Side-chain variants of a helical minibinder against a bacterial nitroreductase

The site on this bacterial nitroreductase posed a problem of mixed chemistry. Aromatic and aliphatic side chains projected from strands, bordered by loops bearing polar and acidic groups, and a helical binder of 89 residues had to fit against both. All structures and binding effects described here were predicted by computation, and none was measured.

Target sequence: MSATNSTPPSMHEWQQQHLQRYLRSGGTDGHFFDFGPINDEGYQPICLIKHVGRKTGRTLVVPLIYGMVEGEIAIVASKGGSPTHPAWYLNIAAASEVEVQVATQAFRATWREPVDAERQRIWGQMVAIYPPYADYQESTDRLIPLVLMKPVAAISVFEEADLDR

Starting binder sequence: SVHELIEKLQELNRRAVKAIEARDAEEMKRVAEEVNKIGEEVKDDPKRRRGVLHIKYAIMYLAVAKRIREGGDPELDKILDEFLKKLFQ

In silico complex, binder last:
Amino acid sequence: MSATNSTPPSMHEWQQQHLQRYLRSGGTDGHFFDFGPINDEGYQPICLIKHVGRKTGRTLVVPLIYGMVEGEIAIVASKGGSPTHPAWYLNIAAASEVEVQVATQAFRATWREPVDAERQRIWGQMVAIYPPYADYQESTDRLIPLVLMKPVAAISVFEEADLDR
Amino acid sequence: SVHELIEKLQELNRRAVKAIEARDAEEMKRVAEEVNKIGEEVKDDPKRRRGVLHIKYAIMYLAVAKRIREGGDPELDKILDEFLKKLFQ
């Protein structure tokens, strides 16, 4: 049996441990993550996104800070201000639906990308939730996309077995 | 502390899971009241206020999921509507 970690190589140990807690508890633990040791922002609310790698066909689960905007779940493709979009954003864009878990409930959801004035309003709300997003936008020339998810069906919560499946 | 607050909110979420599965309207009401009490206690602290708001959304999604799975039941819909109204009061 392989001794290698089944999580993506780019994920830090603390991210892997947090994801494992979220998955193992069915979402009763992990909904909040303490960013205090990292950037002094303290506890932030976390959702999980399950999606398929567009190049590999593998199932991926990514923990993300989220907000609620007029009944939709909002996530930010910031990648810490990197000049390129995060892989999860590109994977979602290649699909018609995404799977999202908020605490103890998971859904199949449709997604959309707000643009123009709508984007600007929602961006302001996301910066109010997590101020470092403004710094990330200043550090890159790409316009950081937002993704809004609307639940359309309830599904089973994500499990560790979902990683790299 | 913020850690103690998060633990309390997560316990209230666990209570909401059980109450909604059992259609226990009285326990749902008690959970909503406790969440709102905490919300009032922390209303002047933006970080803690956001934590309370997000637990309310997590609890709301319990009700959304229950309604999707068991839709077409007017008694359930009434119980959940009253619960959510109180939770977001």
């Amino acid at each position: 049996m392989s001794a290698t970690n089944s999580t993506p190589p780019s994920m830090h140990e603390w991210q892997q441990q947090h994801l494992q807690r979220y998955l193992r508890s069915g979402g009763t633990d992990g909904h909040f993550f303490d960013f205090g040791p990292i950037n002094d922002e303290g506890y932030q609310p976390i959702c999980l996104i399950k999606h398929v790698g567009r190049k590999t066909g593998r199932t991926l689960v990514v923990p993300l800070i989220y907000g609620m905007v007029e009944g939709e779940i909002a996530i930010v493709a910031s990648k810490g201000g990197s000049p390129t979009h995060p892989a999860w954003y590109l994977n979602i864009a290649a699909a018609s639906e995404v799977e999202v878990q908020v605490a103890t409930q998971a859904f199949r959801a449709t997604w959309r990308e707000p643009v123009d004035a709508e984007r600007q309003r929602i961006w302001g709300q996301m910066v109010a939730i997590y101020p470092p997003y403004a710094d990330y936008q200043e550090s890159t020339d790409r316009l950081i996309p937002l993704v809004l998810m609307k639940p359309v069906a309830a599904i089973s919560v994500f499990e560790e077995a979902d990683l790299d499946r | 502390s913020v850690h103690e607050l998060i633990e309390k909110l997560q316990e209230l979420n666990r209570r909401a899971v059980k109450a909604i599965e059992a259609r226990d309207a009285e326990e749902m009401k008690r959970v909503a009241e406790e969440v709102n009490k905490i919300g009032e206690e922390v209303k002047d602290d933006p970080k803690r206020r956001r934590g309370v708001l997000h637990i309310k959304y997590a609890i709301m999604y319990l009700a959304v999921a229950k309604r999707i799975r068991e839709g077409g039941d007017p008694e359930l819909d009434k119980i959940l509507d009253e619960f959510l109204k109180k939770l977001f009061q």

The binder met the target through its first and third helices. Each variant was made from, and compared with, the reference, meaning the best design up to that point. The starting design was the first reference.

V2I was predicted to be harmless. Near the beginning of helix 1, valine rested against target Y43, and isoleucine did the same. Both are branched and nonpolar, and the extra carbon reached no new partner, so the two appeared to serve the aromatic ring equally well. Valine was retained.

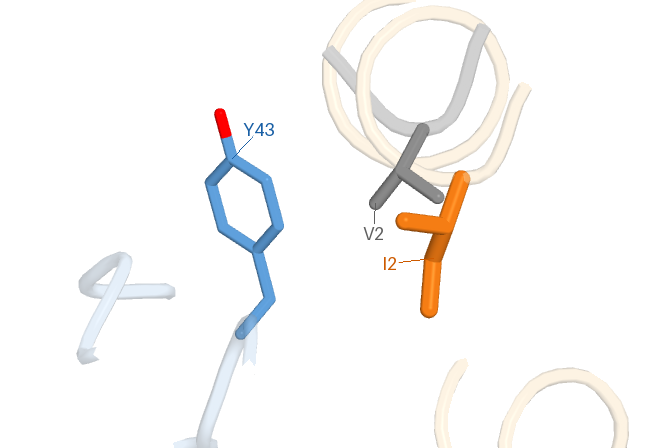
V2I beside target Y43, with the old side chain in gray, the new one in orange and target residues in blue. Each close-up shows one of several predicted models, with close polar atoms joined by dashes; the description keeps to bonds found in a majority of the models.

I68V was predicted to be harmful. In helix 3, isoleucine lay against A153 on a target strand, whereas the valine variant could not be placed on the target with confidence. Because alanine offers only a methyl group, the binder may have needed the longer side chain to reach it, although the uncertain model could not confirm this. I68 stayed.

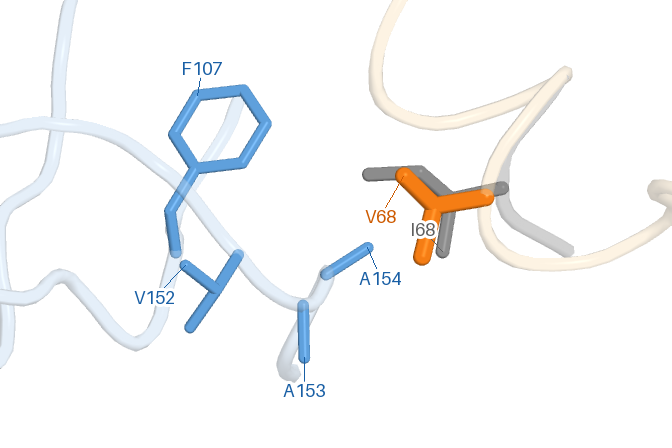
I68V with target F107, V152, A153 and A154.

The prediction for R14K was neutral. Lysine preserved the contact that arginine had made from helix 1 with target loop residue T28, and binder Q10 gained a hydrogen bond to the T28 backbone. Either long, basic side chain seemed adequate here, and the added bond brought no net advantage. The reference was unchanged.

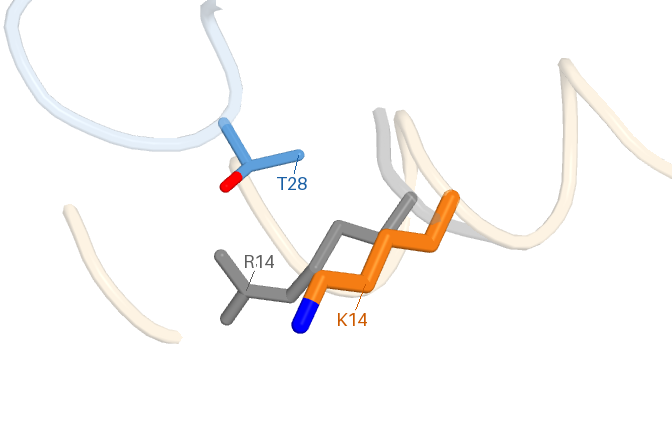
R14K and target T28.

Y61W was predicted to be neither helpful nor harmful. From helix 3, tyrosine contacted a hydrophobic cluster formed by target M68, I73, V102, F107 and P151. Tryptophan kept these partners and also reached target G71, but binder V64 lost its contact with target F107. The cluster thus accommodated a larger ring in the model, with the gain perhaps offset by the neighboring loss. The mutation was not adopted.

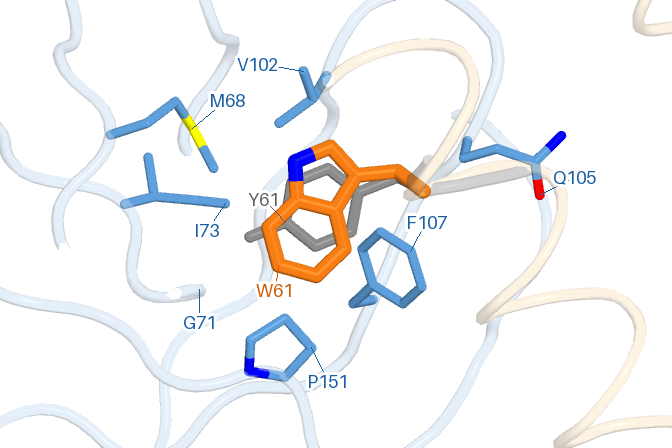
Y61W among target M68, G71, I73, V102, F107 and P151.

At the same position, Y61E was predicted to be very harmful. Tyrosine had covered the nonpolar side chains around target M68 and F107, but with glutamate no reliable binding arrangement emerged. A carboxylate is costly to remove from water, and these side chains offer it no compensating charge, which probably explained the large decline. The variant was discarded.

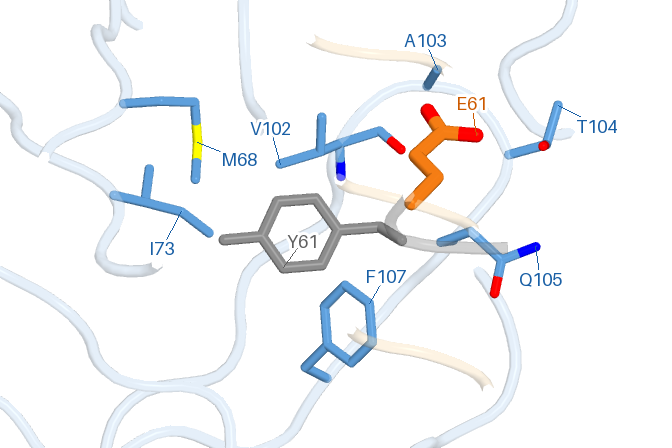
Y61E with target M68, I73, V102, Q105 and F107.

Y61D was also predicted to be severely harmful and was set aside. The contacts of tyrosine with the cluster again gave way to an uncertain complex. Aspartate carries the same charge as glutamate on a shorter chain, with even less hydrocarbon to offer. Taken with the tolerance of tryptophan, the two acidic variants suggested that position 61 needed substantial nonpolar surface.

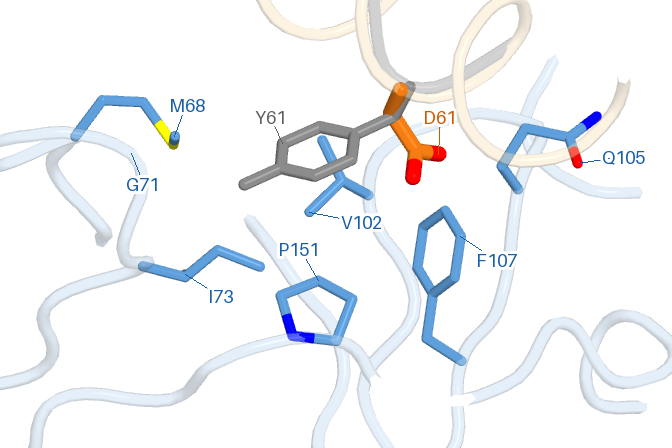
Y61D, overlaid on the earlier design's pose, with target M68, I73, V102, F107 and P151.

For A65Q, the predicted effect was strongly harmful. One helical turn beyond position 61, alanine sat against target Q105 and F107, and the glutamine variant had no dependable placement. A methyl group lets a helix approach a strand closely, so the longer, polar side chain may have crowded the surface or buried an unpaired amide. This variant could not distinguish size from polarity. Alanine was kept.

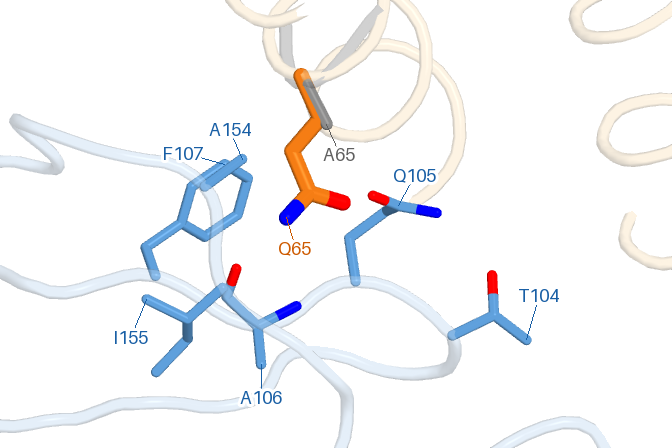
A65Q, overlaid on the earlier design's pose, near target T104, Q105, F107 and A154.

R50N was predicted to be harmless. Arginine in helix 3 leaned on I129 in a target helix, whereas the shorter asparagine only grazed target P45 and I129. Giving up both the positive charge and most of this contact had little effect, which implied that neither contributed much. The reference retained arginine.

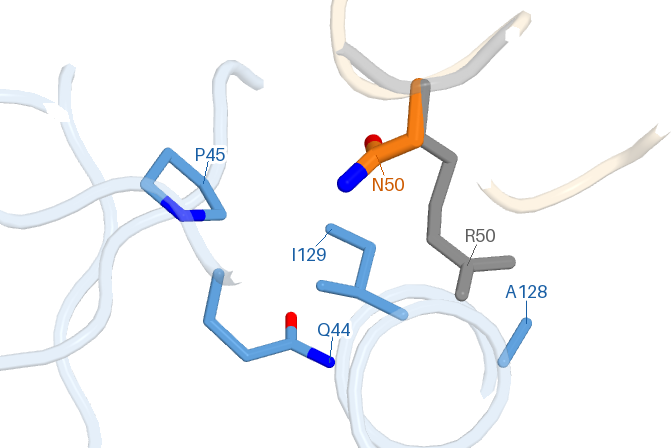
R50N with target Q44, P45, A128 and I129.

H3I made no appreciable difference to the prediction. Histidine in helix 1 had formed a hydrogen bond with target Y43, which isoleucine could not replace and only brushed. Elsewhere, binder Y61 gained a hydrogen bond to the backbone of target G71 and lost contact with target V102. The histidine bond was apparently dispensable, or its loss was balanced by these shifts. The mutation was not carried forward.

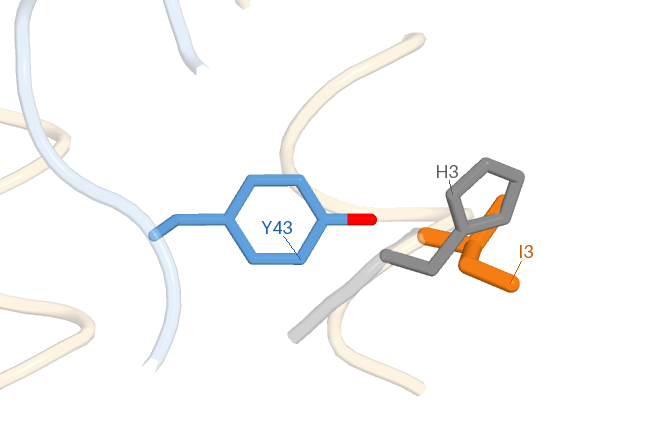
H3I next to target Y43.

L62A was predicted to be helpful, and this variant became the reference. Leucine in helix 3 had lain against target Q105, and alanine maintained the contact with much less bulk. Binder Y61 gained a hydrogen bond to the target G71 backbone, while binder R50 lost its contact with target I129. A small side chain opposite the polar glutamine may have let the helix settle more comfortably. The new hydrogen bond was an uncertain explanation by itself, since it had also appeared with H3I without benefit.

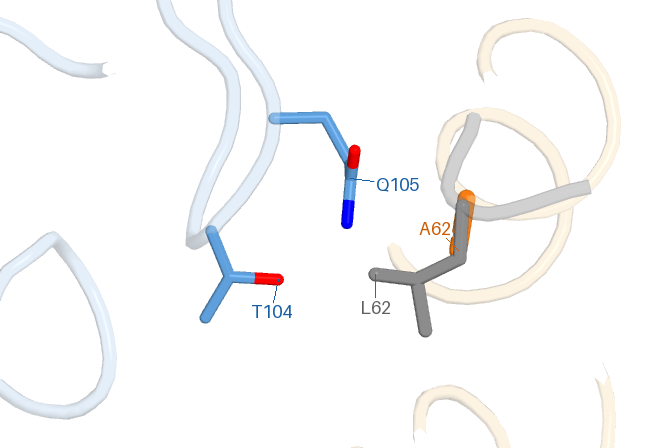
L62A facing target T104 and Q105.

Added to L62A, Q10I was predicted to be neutral. Glutamine in helix 1 made only glancing contact with target T28 and F32, and isoleucine remained marginally in touch with T28 alone. A hydrophobic side chain generally helps when it becomes buried, and this one seemed too far from the surface for that. Q10 remained in place.

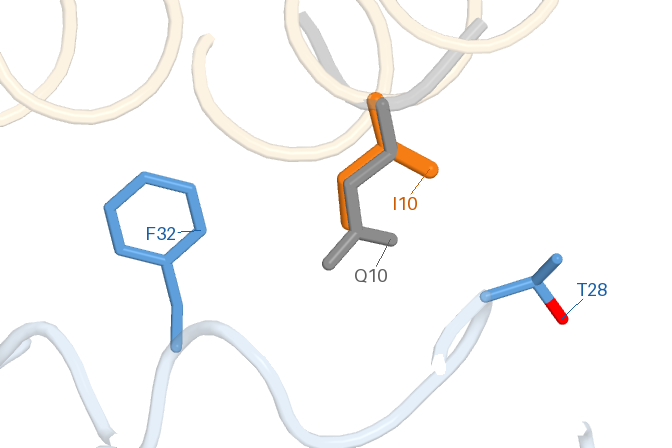
Q10I with target T28 and F32.

G51I was predicted to be very helpful. Glycine, lacking a side chain, had scarcely reached target F32 from helix 3, whereas isoleucine packed against the ring. Binder H54 picked up contact with target Y66 and binder Y61 with target Q105, while contacts of binder M60 with target M68 and binder R69 with target A154 were lost. The large improvement plausibly came from filling a nonpolar gap beside F32, and replacing a flexible glycine may also have steadied the helix. L62A+G51I became the reference.

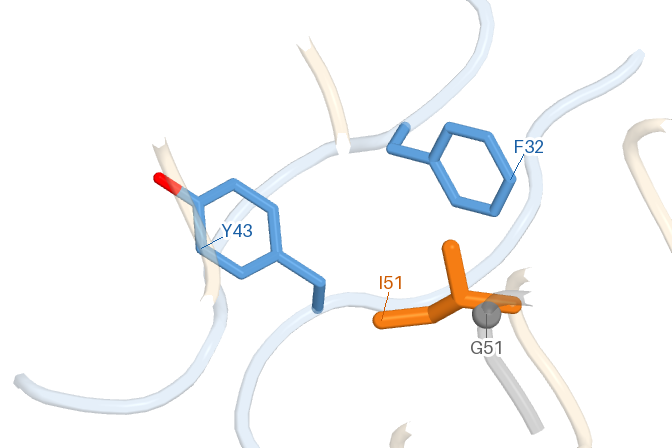
G51I beside target F32 and Y43.

In this new background, R50N was again predicted to be harmless. Arginine was back against target I129 in the reference, and asparagine once more made only faint contact with target P45 and I129. Even with isoleucine now adjacent in the binder, position 50 appeared to contribute little, and the mutation was not kept.

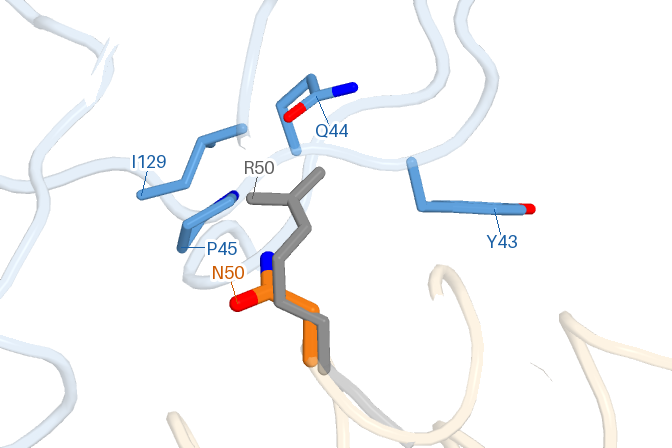
R50N with target Y43, Q44, P45 and I129.

The predicted effect of Y61L was helpful. Tyrosine had contacted target M68, I73, V102, Q105 and F107. Leucine kept M68, V102 and F107, and binder R69 regained its contact with target A154. The shorter list of partners at position 61 did not itself explain the gain. One reading, consistent with the tryptophan and acidic variants, was that the cluster required hydrophobicity but no aromatic ring, and that compact leucine allowed the helix a better fit. The reference became L62A+G51I+Y61L.

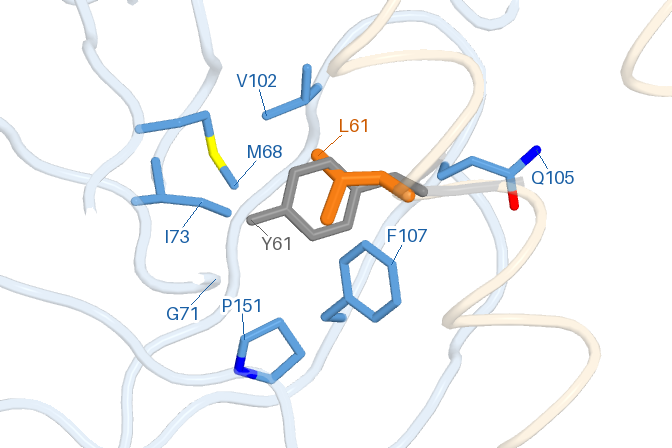
Y61L among target M68, I73, V102, Q105 and F107.

N13Q was predicted to be harmless, with no gain. Asparagine in helix 1 skimmed target loop residues A103 and T104. Glutamine, longer by a methylene, also came within reach of target H31, but all these contacts stayed slight, and binder R14 lost its contact with target T28. Extending the amide apparently found it no firm partner, and N13 was retained.

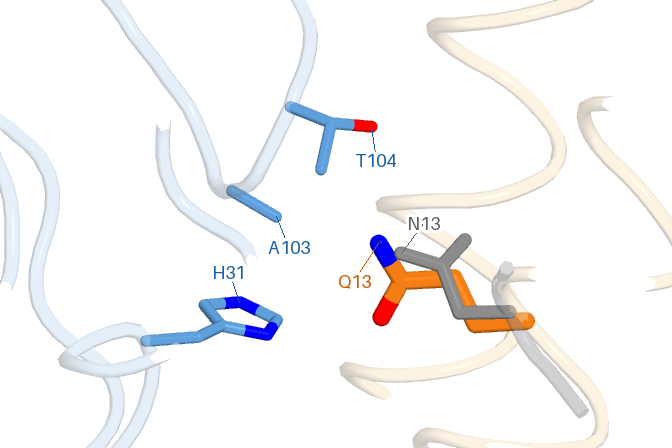
N13Q near target H31, A103 and T104.

For R50A, the prediction was essentially unchanged. In the reference, arginine donated a hydrogen bond to the backbone of target A128 and lay against target I129, while alanine made no persistent contact with the target. As with asparagine at this position, the loss was tolerated, perhaps because ordering a long side chain and displacing water cost about as much as its contacts returned. The reference kept R50.

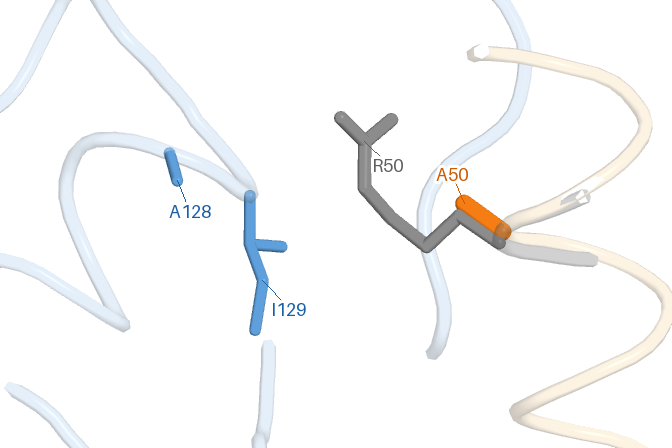
R50A with target A128 and I129.

The best design overall was G51I+Y61L+A62-bearing helix 3 on the otherwise unchanged scaffold, that is, G51I+Y61L+L62A. It was predicted to be a large improvement on the starting design, and its interface was modelled with confidence.

Final binder sequence: SVHELIEKLQELNRRAVKAIEARDAEEMKRVAEEVNKIGEEVKDDPKRRRIVLHIKYAIMLAAVAKRIREGGDPELDKILDEFLKKLFQ

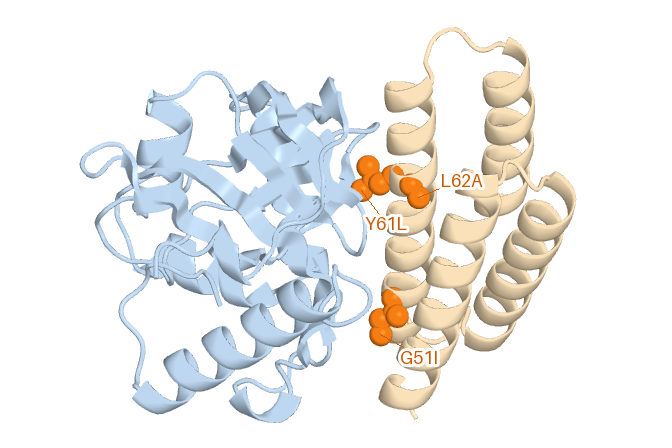
The whole final complex, with the target in pale blue, the binder in pale orange and side chains that differ from the start as orange spheres.

The predictions favored a binder that covered two nonpolar regions of the target, chiefly with helix 3. Around target F32 and Y43, they strongly preferred isoleucine to glycine at binder position 51, alongside contacts from binder V2, I6, H54 and I55. Around target M68, V102 and F107, they favored a hydrophobic residue at binder position 61, where leucine surpassed tyrosine and tryptophan had only matched it in an earlier background. Nearby, alanine was preferred at binder positions 62 and 65, facing target Q105 and F107, and isoleucine at 68, reaching target F107 and A153. Binder Y57, V64 and R69 also touched this region, but like I6, H54 and I55 they were never varied, so their preferences remained unknown.

The substitutions tried at binder positions 2, 3, 10, 13, 14 and 50 mattered little, even when hydrogen bonds were gained or lost. The predictions argued most strongly against an acidic residue at 61, glutamine at 65 and glycine at 51, and also against leucine at 62 and shortening isoleucine 68 to valine.